# Substitutions in a minibinder against a Thalassobaculum PAS domain-containing protein

The target is a PAS domain-containing protein from Thalassobaculum sp.

Target sequence: MLDSERWRISIRPLHDGVPAFPGFESIVDLWNRKRGGRLLPSRRDFELWDLGHWAGHVNFSIRTDRGPRFSLYGSENARLFGKDLTGQFLCDHIVDDYRSEIVSFFEELSRQIAVGHISGQSVMLDRQWLSVETLVLPLGDDHLIANRFMHVINAAIGPWMGTPRGWLADPH

Starting binder: MSRRREAIAFIHLLFGLYEDEILDIANSGDPEARSSLRSFEDAVRAWERGEISDDEMFEALKRLHEVLKEWRRRRR

Predicted starting complex, target first:
């Protein structure tokens, strides 16, 4: 269920330590600093300039029983996927065949208190030609329950050719 | 990413990170904080029309961000 032939899924519970994913080191380091000694950072622990070059490549979402609902959709992600999904449910924009897997993925991140990583062919409507790498970092308003997510997206334009390039993480 | 696209990214991020504070200020009786919101809105419109530079837009972002950070601090 967590793995498929079209993409790789990794779920890394925090009790196993803070994971490392190539190309995401700076955002994971930031997230880890913001949580400090607490289990999770809250969304309010992040200030405007913290994200640096990630600023347009991050979405924030709220966990719901219908999957994540975006509270902020990054402007570079909106450019890449063709619309600003702020206020909308992620799963309303996923190809039908993959909706339950995506819902399950986010539910497992909350249940386990885990960092998620997905790489492969995009399952977003009208953008399935994109090679996408997404890191999902859990956030907790109370620093304990993962009730929000920070979605960090790298993508390459073109058919899925294996591991997506992370060059969008260093646009400058 | 161009400086203009960076500005767009940070404008969106500011509203996303500080939505509650912006609404609080708008509904408050604090004239200084409300004036800061209006000044920022005016700056964005001027920037969209090409009347101020990308760097001036970033200065407006810095100014409003400091107001929003202080507002958030007061609520703790």
């Amino acid at each position: 269920m967590l793995d498929s032939e079209r993409w790789r899924i990794s779920i890394r519970p925090l009790h196993d330590g803070v994971p490392a994913f190539p190309g995401f080191e700076s955002i994971v380091d930031l997230w880890n600093r913001k949580r400090g000694g607490r289990l999770l950072p809250s969304r309010r622990d992040f200030e405007l300039w913290d994200l640096g070059h990630w600023a347009g490549h991050v979405n924030f979402s709220i966990r719901t029983d219908r999957g994540p609902r975006f509270s902020l959709y990054g402007s570079e992600n909106a450019r890449l996927f063709g619309k600003d999904l702020t206020g909308q449910f992620l799963c309303d924009h996923i190809v039908d065949d993959y909706r339950s897997e995506i819902v399950s993925f986010f539910e497992e991140l909350s249940r386990q208190i885990a960092v998620g990583h997905i790489s492969g062919q995009s399952v977003m409507l009208d953008r399935q030609w994109l090679s996408v790498e997404t890191l999902v970092l859990p956030l907790g308003d109370d620093h304990l329950i993962a009730n929000r997510f920070m979605h960090v997206i790298n993508a390459a334009i073109g058919p899925w050719m294996g591991t997506p390039r992370g060059w969008l993480a260093d646009p400058h | 990413m161009s400086r203009r696209r960076e500005a767009i990214a940070f404008i969106h991020l500011l509203f996303g990170l500080y939505e509650d504070e912006i609404l609080d200020i708008a509904n408050s009786g604090d004239p200084e904080a409300r004036s800061s919101l209006r000044s920022f809105e005016d700056a964005v419109r001027a920037w969209e029309r090409g009347e101020i530079s990308d760097d001036e837009m970033f200065e407006a972002l810095k100014r409003l961000h400091e107001v929003l950070k202080e507002w958030r601090r007061r609520r703790r």

All structures and binding effects here are computed rather than measured, and they may be mistaken.

## Mutant 1: R5Q/A9P

In binder helix 1, R5 forms a salt bridge with target E76 and lies against the like-charged R79. A9 packs on target A55 and hydrogen-bonds to S75 through backbone. Per the model, R5Q/A9P probably impairs recognition of the target severely.

Q5 makes no stable contact, P9 meets target A55 and G56, and binder L17 and D20 lose contacts further along. Proline may distort the helix, though its effect is not separated from that of Q5.

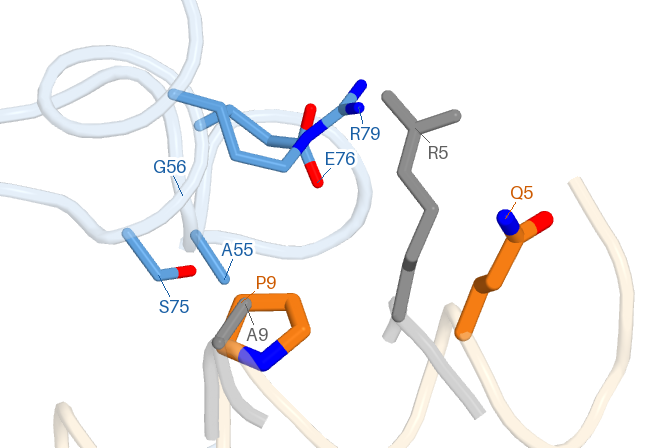
R5Q and A9P near target A55, S75, E76 and R79, with old side chains gray, new ones orange and target residues blue. Throughout, dashed lines are the polar contacts of just the one model drawn; the discussion ignores those that don't recur across predictions.

## Mutant 2: H12D/K62H

Binder H12, in helix 1, rests on target S75, and K62, in helix 3, rests on target W49. The H12D/K62H variant looks like a better binder than the starting design in the prediction, and both substitutions carry forward.

D12 only grazes target L72 and S75, and binder A9 loses its hydrogen bond. H62 both packs against W49 and hydrogen-bonds to it, which may explain the gain, although neither substitution is tested alone.

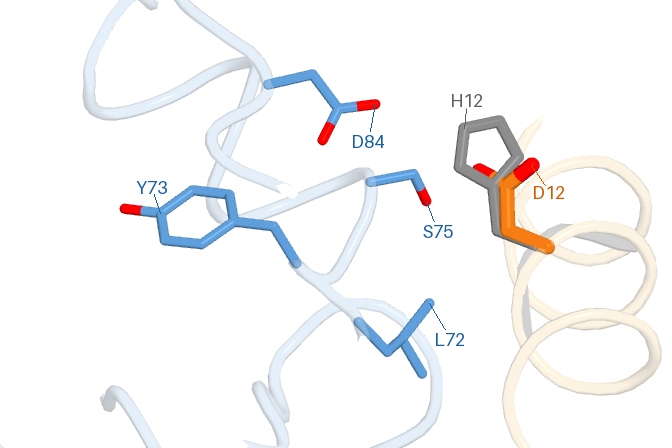
H12D beside target L72, Y73, S75 and D84.

## Mutant 3: M1Q/F58L

M1, in the binder's N-terminal loop, packs against target E76, while F58 in helix 3 lies on target W49. The predicted interface for M1Q/F58L is likely far worse than that of the best design so far.

Q1 has no lasting contact. L58 still reaches W49, but binder H62 stops packing there. Losing methionine's nonpolar contact, the aromatic ring beside the tryptophan, or both could be responsible.

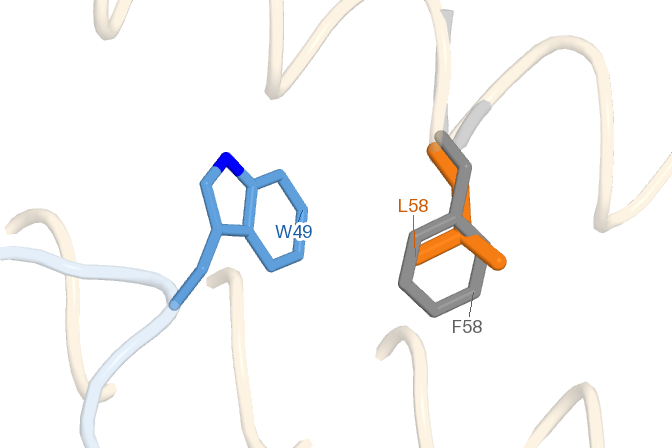
F58L beside target W49.

## Mutant 4: M1Y/A9L

Binder M1 lies on target E76, and the small A9 sits against target A55. Swapping in M1Y/A9L is expected to leave a much weaker binder.

Y1 keeps the E76 contact and adds a hydrogen bond to target H57, and L9 still touches A55. Binder F10, however, loses target G52. The bulkier side chains may keep the start of helix 1 from seating closely.

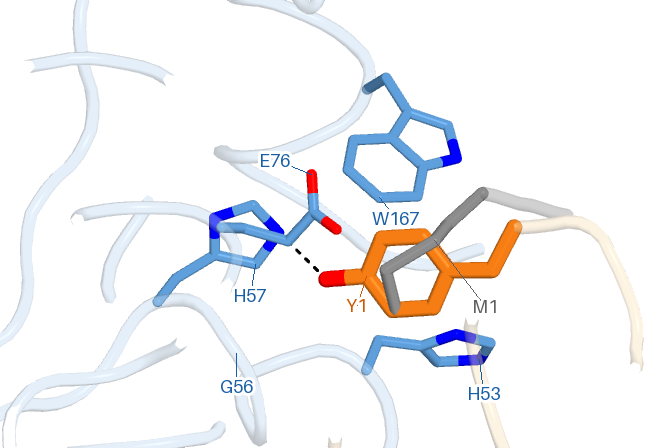
M1Y among target H53, G56, H57, E76 and W167.

## Mutant 5: I8L/R75M

Binder I8, in helix 1, just brushes target S75, and binder R75, in helix 3, has no stable contact. I8L/R75M likely makes predicted binding neither tighter nor looser, and it is not kept.

L8 packs on S75, M75 stays unengaged, and binder D20 gains a salt bridge to target R44. Both substituted positions seem peripheral.

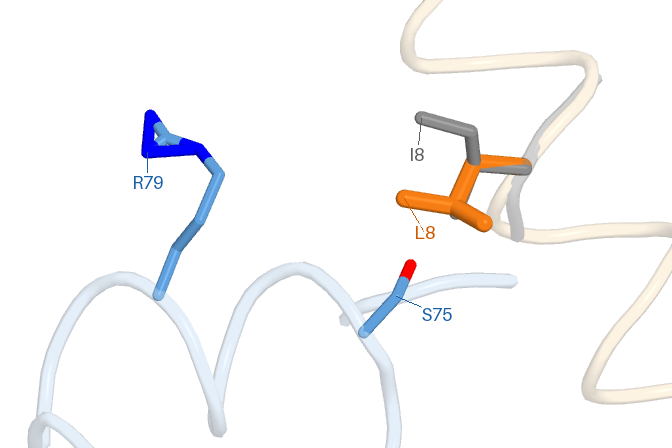
I8L near target S75 and R79.

## Mutant 6: F15R/L68V

Neither binder F15 in helix 1 nor L68 in helix 3 holds a steady contact with the target. Per the model, F15R/L68V probably enhances recognition, and it joins H12D/K62H in the best design so far.

The new residues also stay off the target. Binder Y18 now packs on target L48 and hydrogen-bonds to its backbone, and D20 packs on target R44. Meanwhile, binder H65 loses its hydrogen bonds and H62 its packing on W49. The gain is presumably indirect, perhaps from a shift in how the binder's helices sit together.

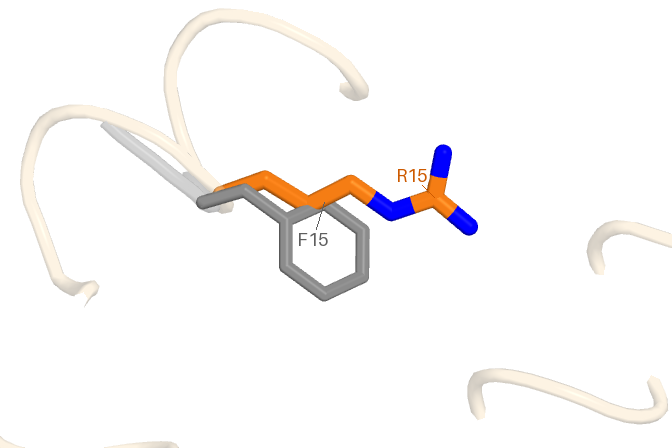
F15R, with no target residue near enough to be drawn.

## Mutant 7: L17M/R72L

Binder L17, in helix 1, packs against target R43, F46, E47 and F60. Binder R72, in helix 3, hydrogen-bonds to the backbone of target R44. The L17M/R72L variant looks like neither a better nor a worse binder in the prediction, and it is set aside.

M17 trades F60 for L48 and adds a backbone hydrogen bond to R43, while the leucine at 72 makes no stable contact. Flexible methionine seems able to cover much of the same patch, and the arginine's bond may be dispensable.

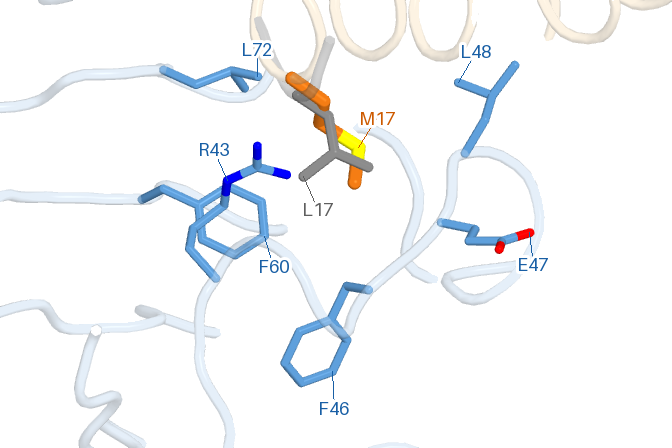
L17M among target R43, F46, E47, L48, F60 and L72.

## Mutant 8: A9V/F10Y

Binder A9 touches target A55, and its neighbor F10 lies across target L48, W49, G52 and A55. The modelled interface for A9V/F10Y is likely on a par with the best design so far, which stays unchanged.

V9 extends to target G56 and E76. Y10 retains most of the ring's packing and hydrogen-bonds to the G52 backbone, but binder L17 and D20 lose contacts. Modest growth seems tolerated here, with gains and losses perhaps cancelling.

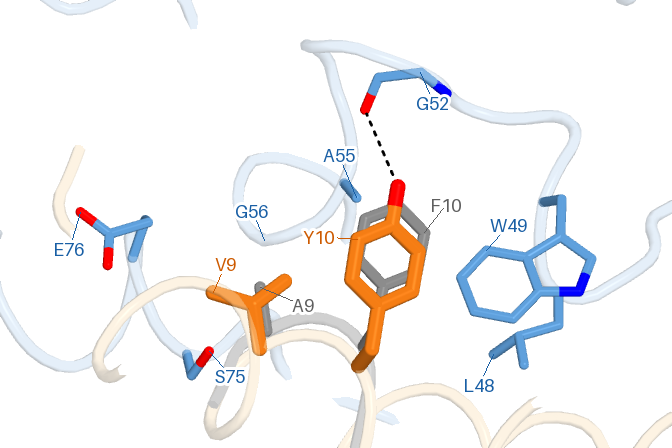
A9V and F10Y against target L48, W49, G52, A55, G56 and E76.

## Mutant 9: K69E/R72P

In binder helix 3, K69 packs on target E47 and forms a salt bridge with it, while R72 bonds to the target R44 backbone. Swapping in K69E/R72P is predicted to leave an about equally good binder, so neither substitution is kept.

E69 puts a negative charge near E47, and P72 has no steady contact. The contacts do not explain why this costs so little. The end of helix 3 may contribute only weakly.

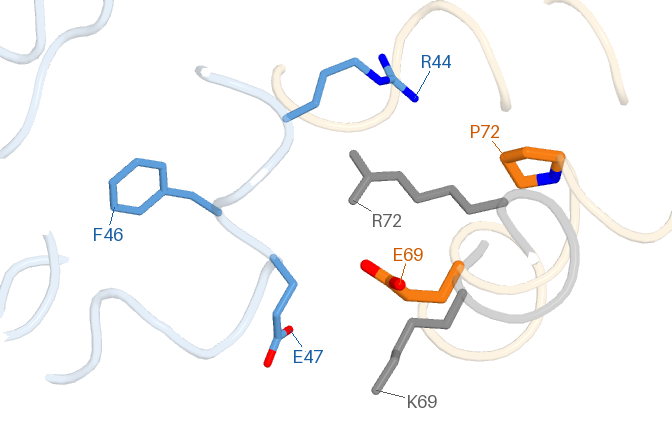
K69E and R72P near target R44, F46 and E47.

## Mutant 10: F58Q/H65M

Binder F58 rests on target W49, and H65, further along helix 3, packs on both L48 and W49. F58Q/H65M likely makes the binder looser in the model than the best design so far.

Q58 scarcely reaches W49, and M65 keeps only L48. Although binder H62 regains its packing, removing both rings from around the tryptophan is a plausible cause.

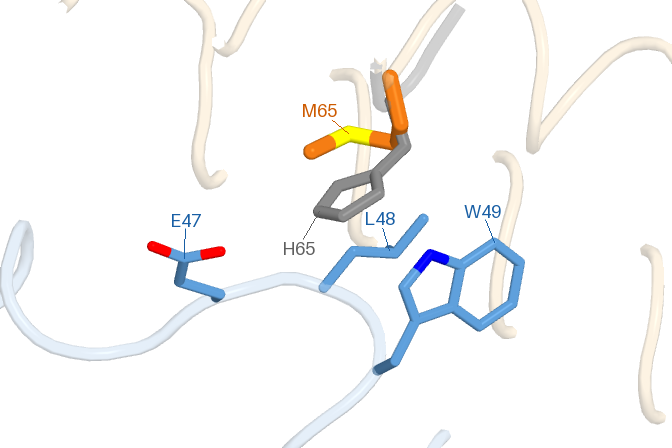
H65M beside target E47, L48 and W49.

## Mutant 11: R5Q/H62L

Binder R5 pairs with target E76 and lies along R79, while H62 at this stage only skims target W49. Per the model, R5Q/H62L probably impairs recognition.

L62 packs on W49, but Q5 is left with faint contact to E76 and R79. Both mutants containing R5Q fare worse, which suggests that glutamine engages this charged pair poorly, though it is never tested alone.

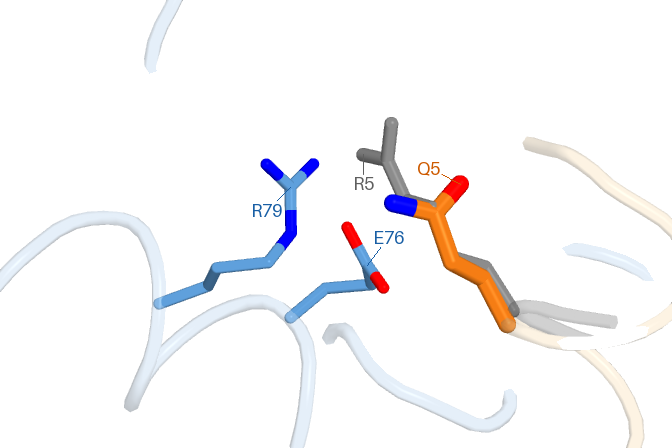
R5Q near target E76 and R79.

## Mutant 12: R5H/R75F

Binder R5 again starts against target E76 and R79, and binder R75 has no steady partner. In the prediction, R5H/R75F looks about as good as the best design so far, and it is not adopted.

H5 gives up the salt bridge but hydrogen-bonds to R79, while F75 remains unengaged. Position 5 may therefore need a firm polar contact more than a positive charge.

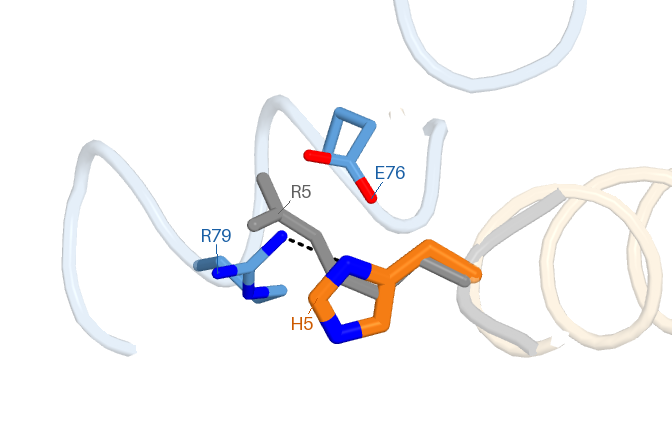
R5H near target E76 and R79.

## Mutant 13: L17I/Y18A

Binder L17 covers target R43, F46, E47 and F60. Next to it, Y18 packs on target E47 and L48 and bonds to the L48 backbone. The computed interface for L17I/Y18A is likely worse than that of the best design so far.

I17 touches only L48, A18 makes no stable contact, and binder H65, K69 and R72 also lose contacts. Isoleucine's branching near the backbone may limit its reach, while alanine cannot replace the tyrosine's ring or hydroxyl.

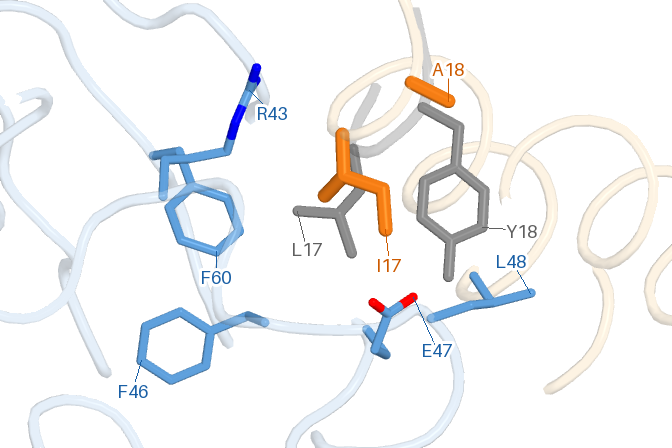
L17I and Y18A near target R43, F46, E47, L48 and F60.

## Mutant 14: L13M/Y18F

Binder L13, in helix 1, sits against target L48, L51 and A55, and Y18 both packs and hydrogen-bonds at L48. Swapping in L13M/Y18F is expected to weaken binding.

M13 exchanges target A55 for L72, and F18, which lacks the hydroxyl, hardly reaches L48. Together with the previous mutant, this suggests that tyrosine's hydrogen bond helps hold its ring in place, though M13 may share the cost.

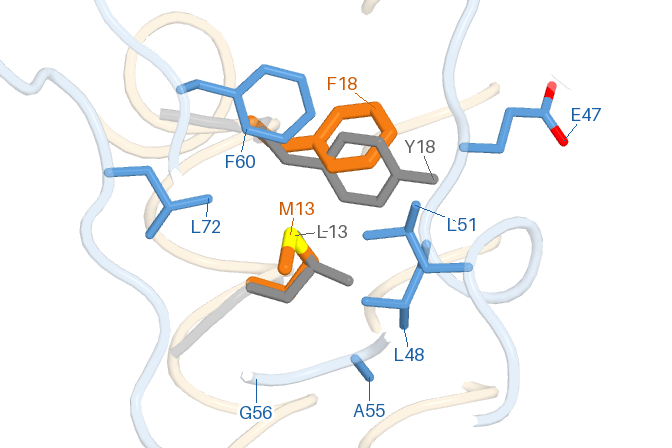
L13M and Y18F near target E47, L48, L51, A55 and L72.

## Mutant 15: E21N/F58Y

Binder E21, in helix 1, forms a salt bridge with target R44, and F58 lies on target W49. E21N/F58Y likely leaves predicted binding neither tighter nor looser, and it is not retained.

N21 only brushes R44, and binder D20 and R72 lose contacts, while Y58 still packs on W49. An aromatic ring at 58 appears to suffice, and the E21 salt bridge seems to add little.

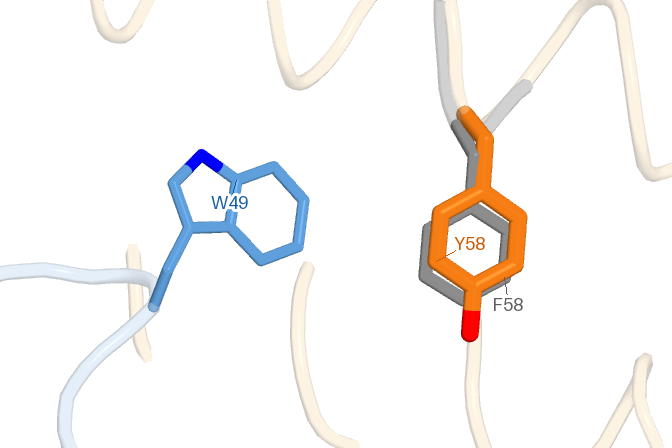
F58Y beside target W49.

## What this target wants from a binder

The best design overall is mutant 6, carrying H12D/F15R/K62H/L68V. It is predicted to bind better than the starting design, with a confidently modelled interface.

Final binder: MSRRREAIAFIDLLRGLYEDEILDIANSGDPEARSSLRSFEDAVRAWERGEISDDEMFEALHRLHEVVKEWRRRRR

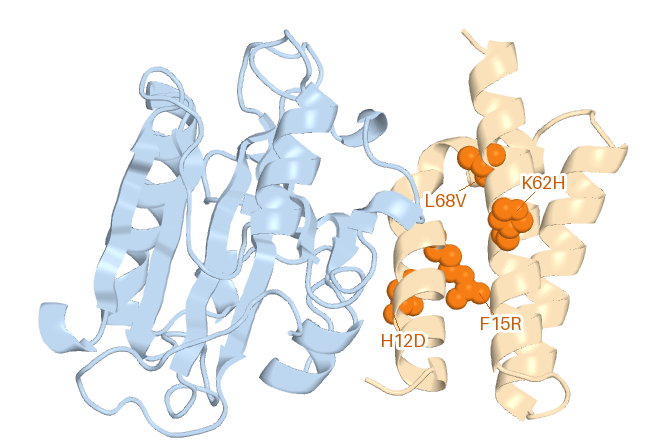
The final complex, with the target pale blue, the binder pale orange and the substituted side chains as orange spheres.

The predictions favor a largely nonpolar face on binder helix 1. F10, L13 and L14 gather around target L48, with a small residue at 9 against A55, leucine or methionine at 17 against F46, and tyrosine at 18 reaching the L48 backbone. In helix 3, they favor an aromatic residue at 58, with L61 and H65, around target W49.

Near target E76 and R79, the models favor methionine at binder position 1 and arginine or histidine at 5. Binder D20, E21 and K69 complement target R43, R44 and E47, but these salt bridges can be lost in some mutants with little predicted cost. Positions off the interface, such as binder 15 and 68, can also matter.

The predictions disfavor proline or leucine at binder position 9, glutamine at 5, replacing M1 or Y18, isoleucine at 17 and losing the ring at 58. Every substitution is tested in a pair, so each of these warnings is an inference.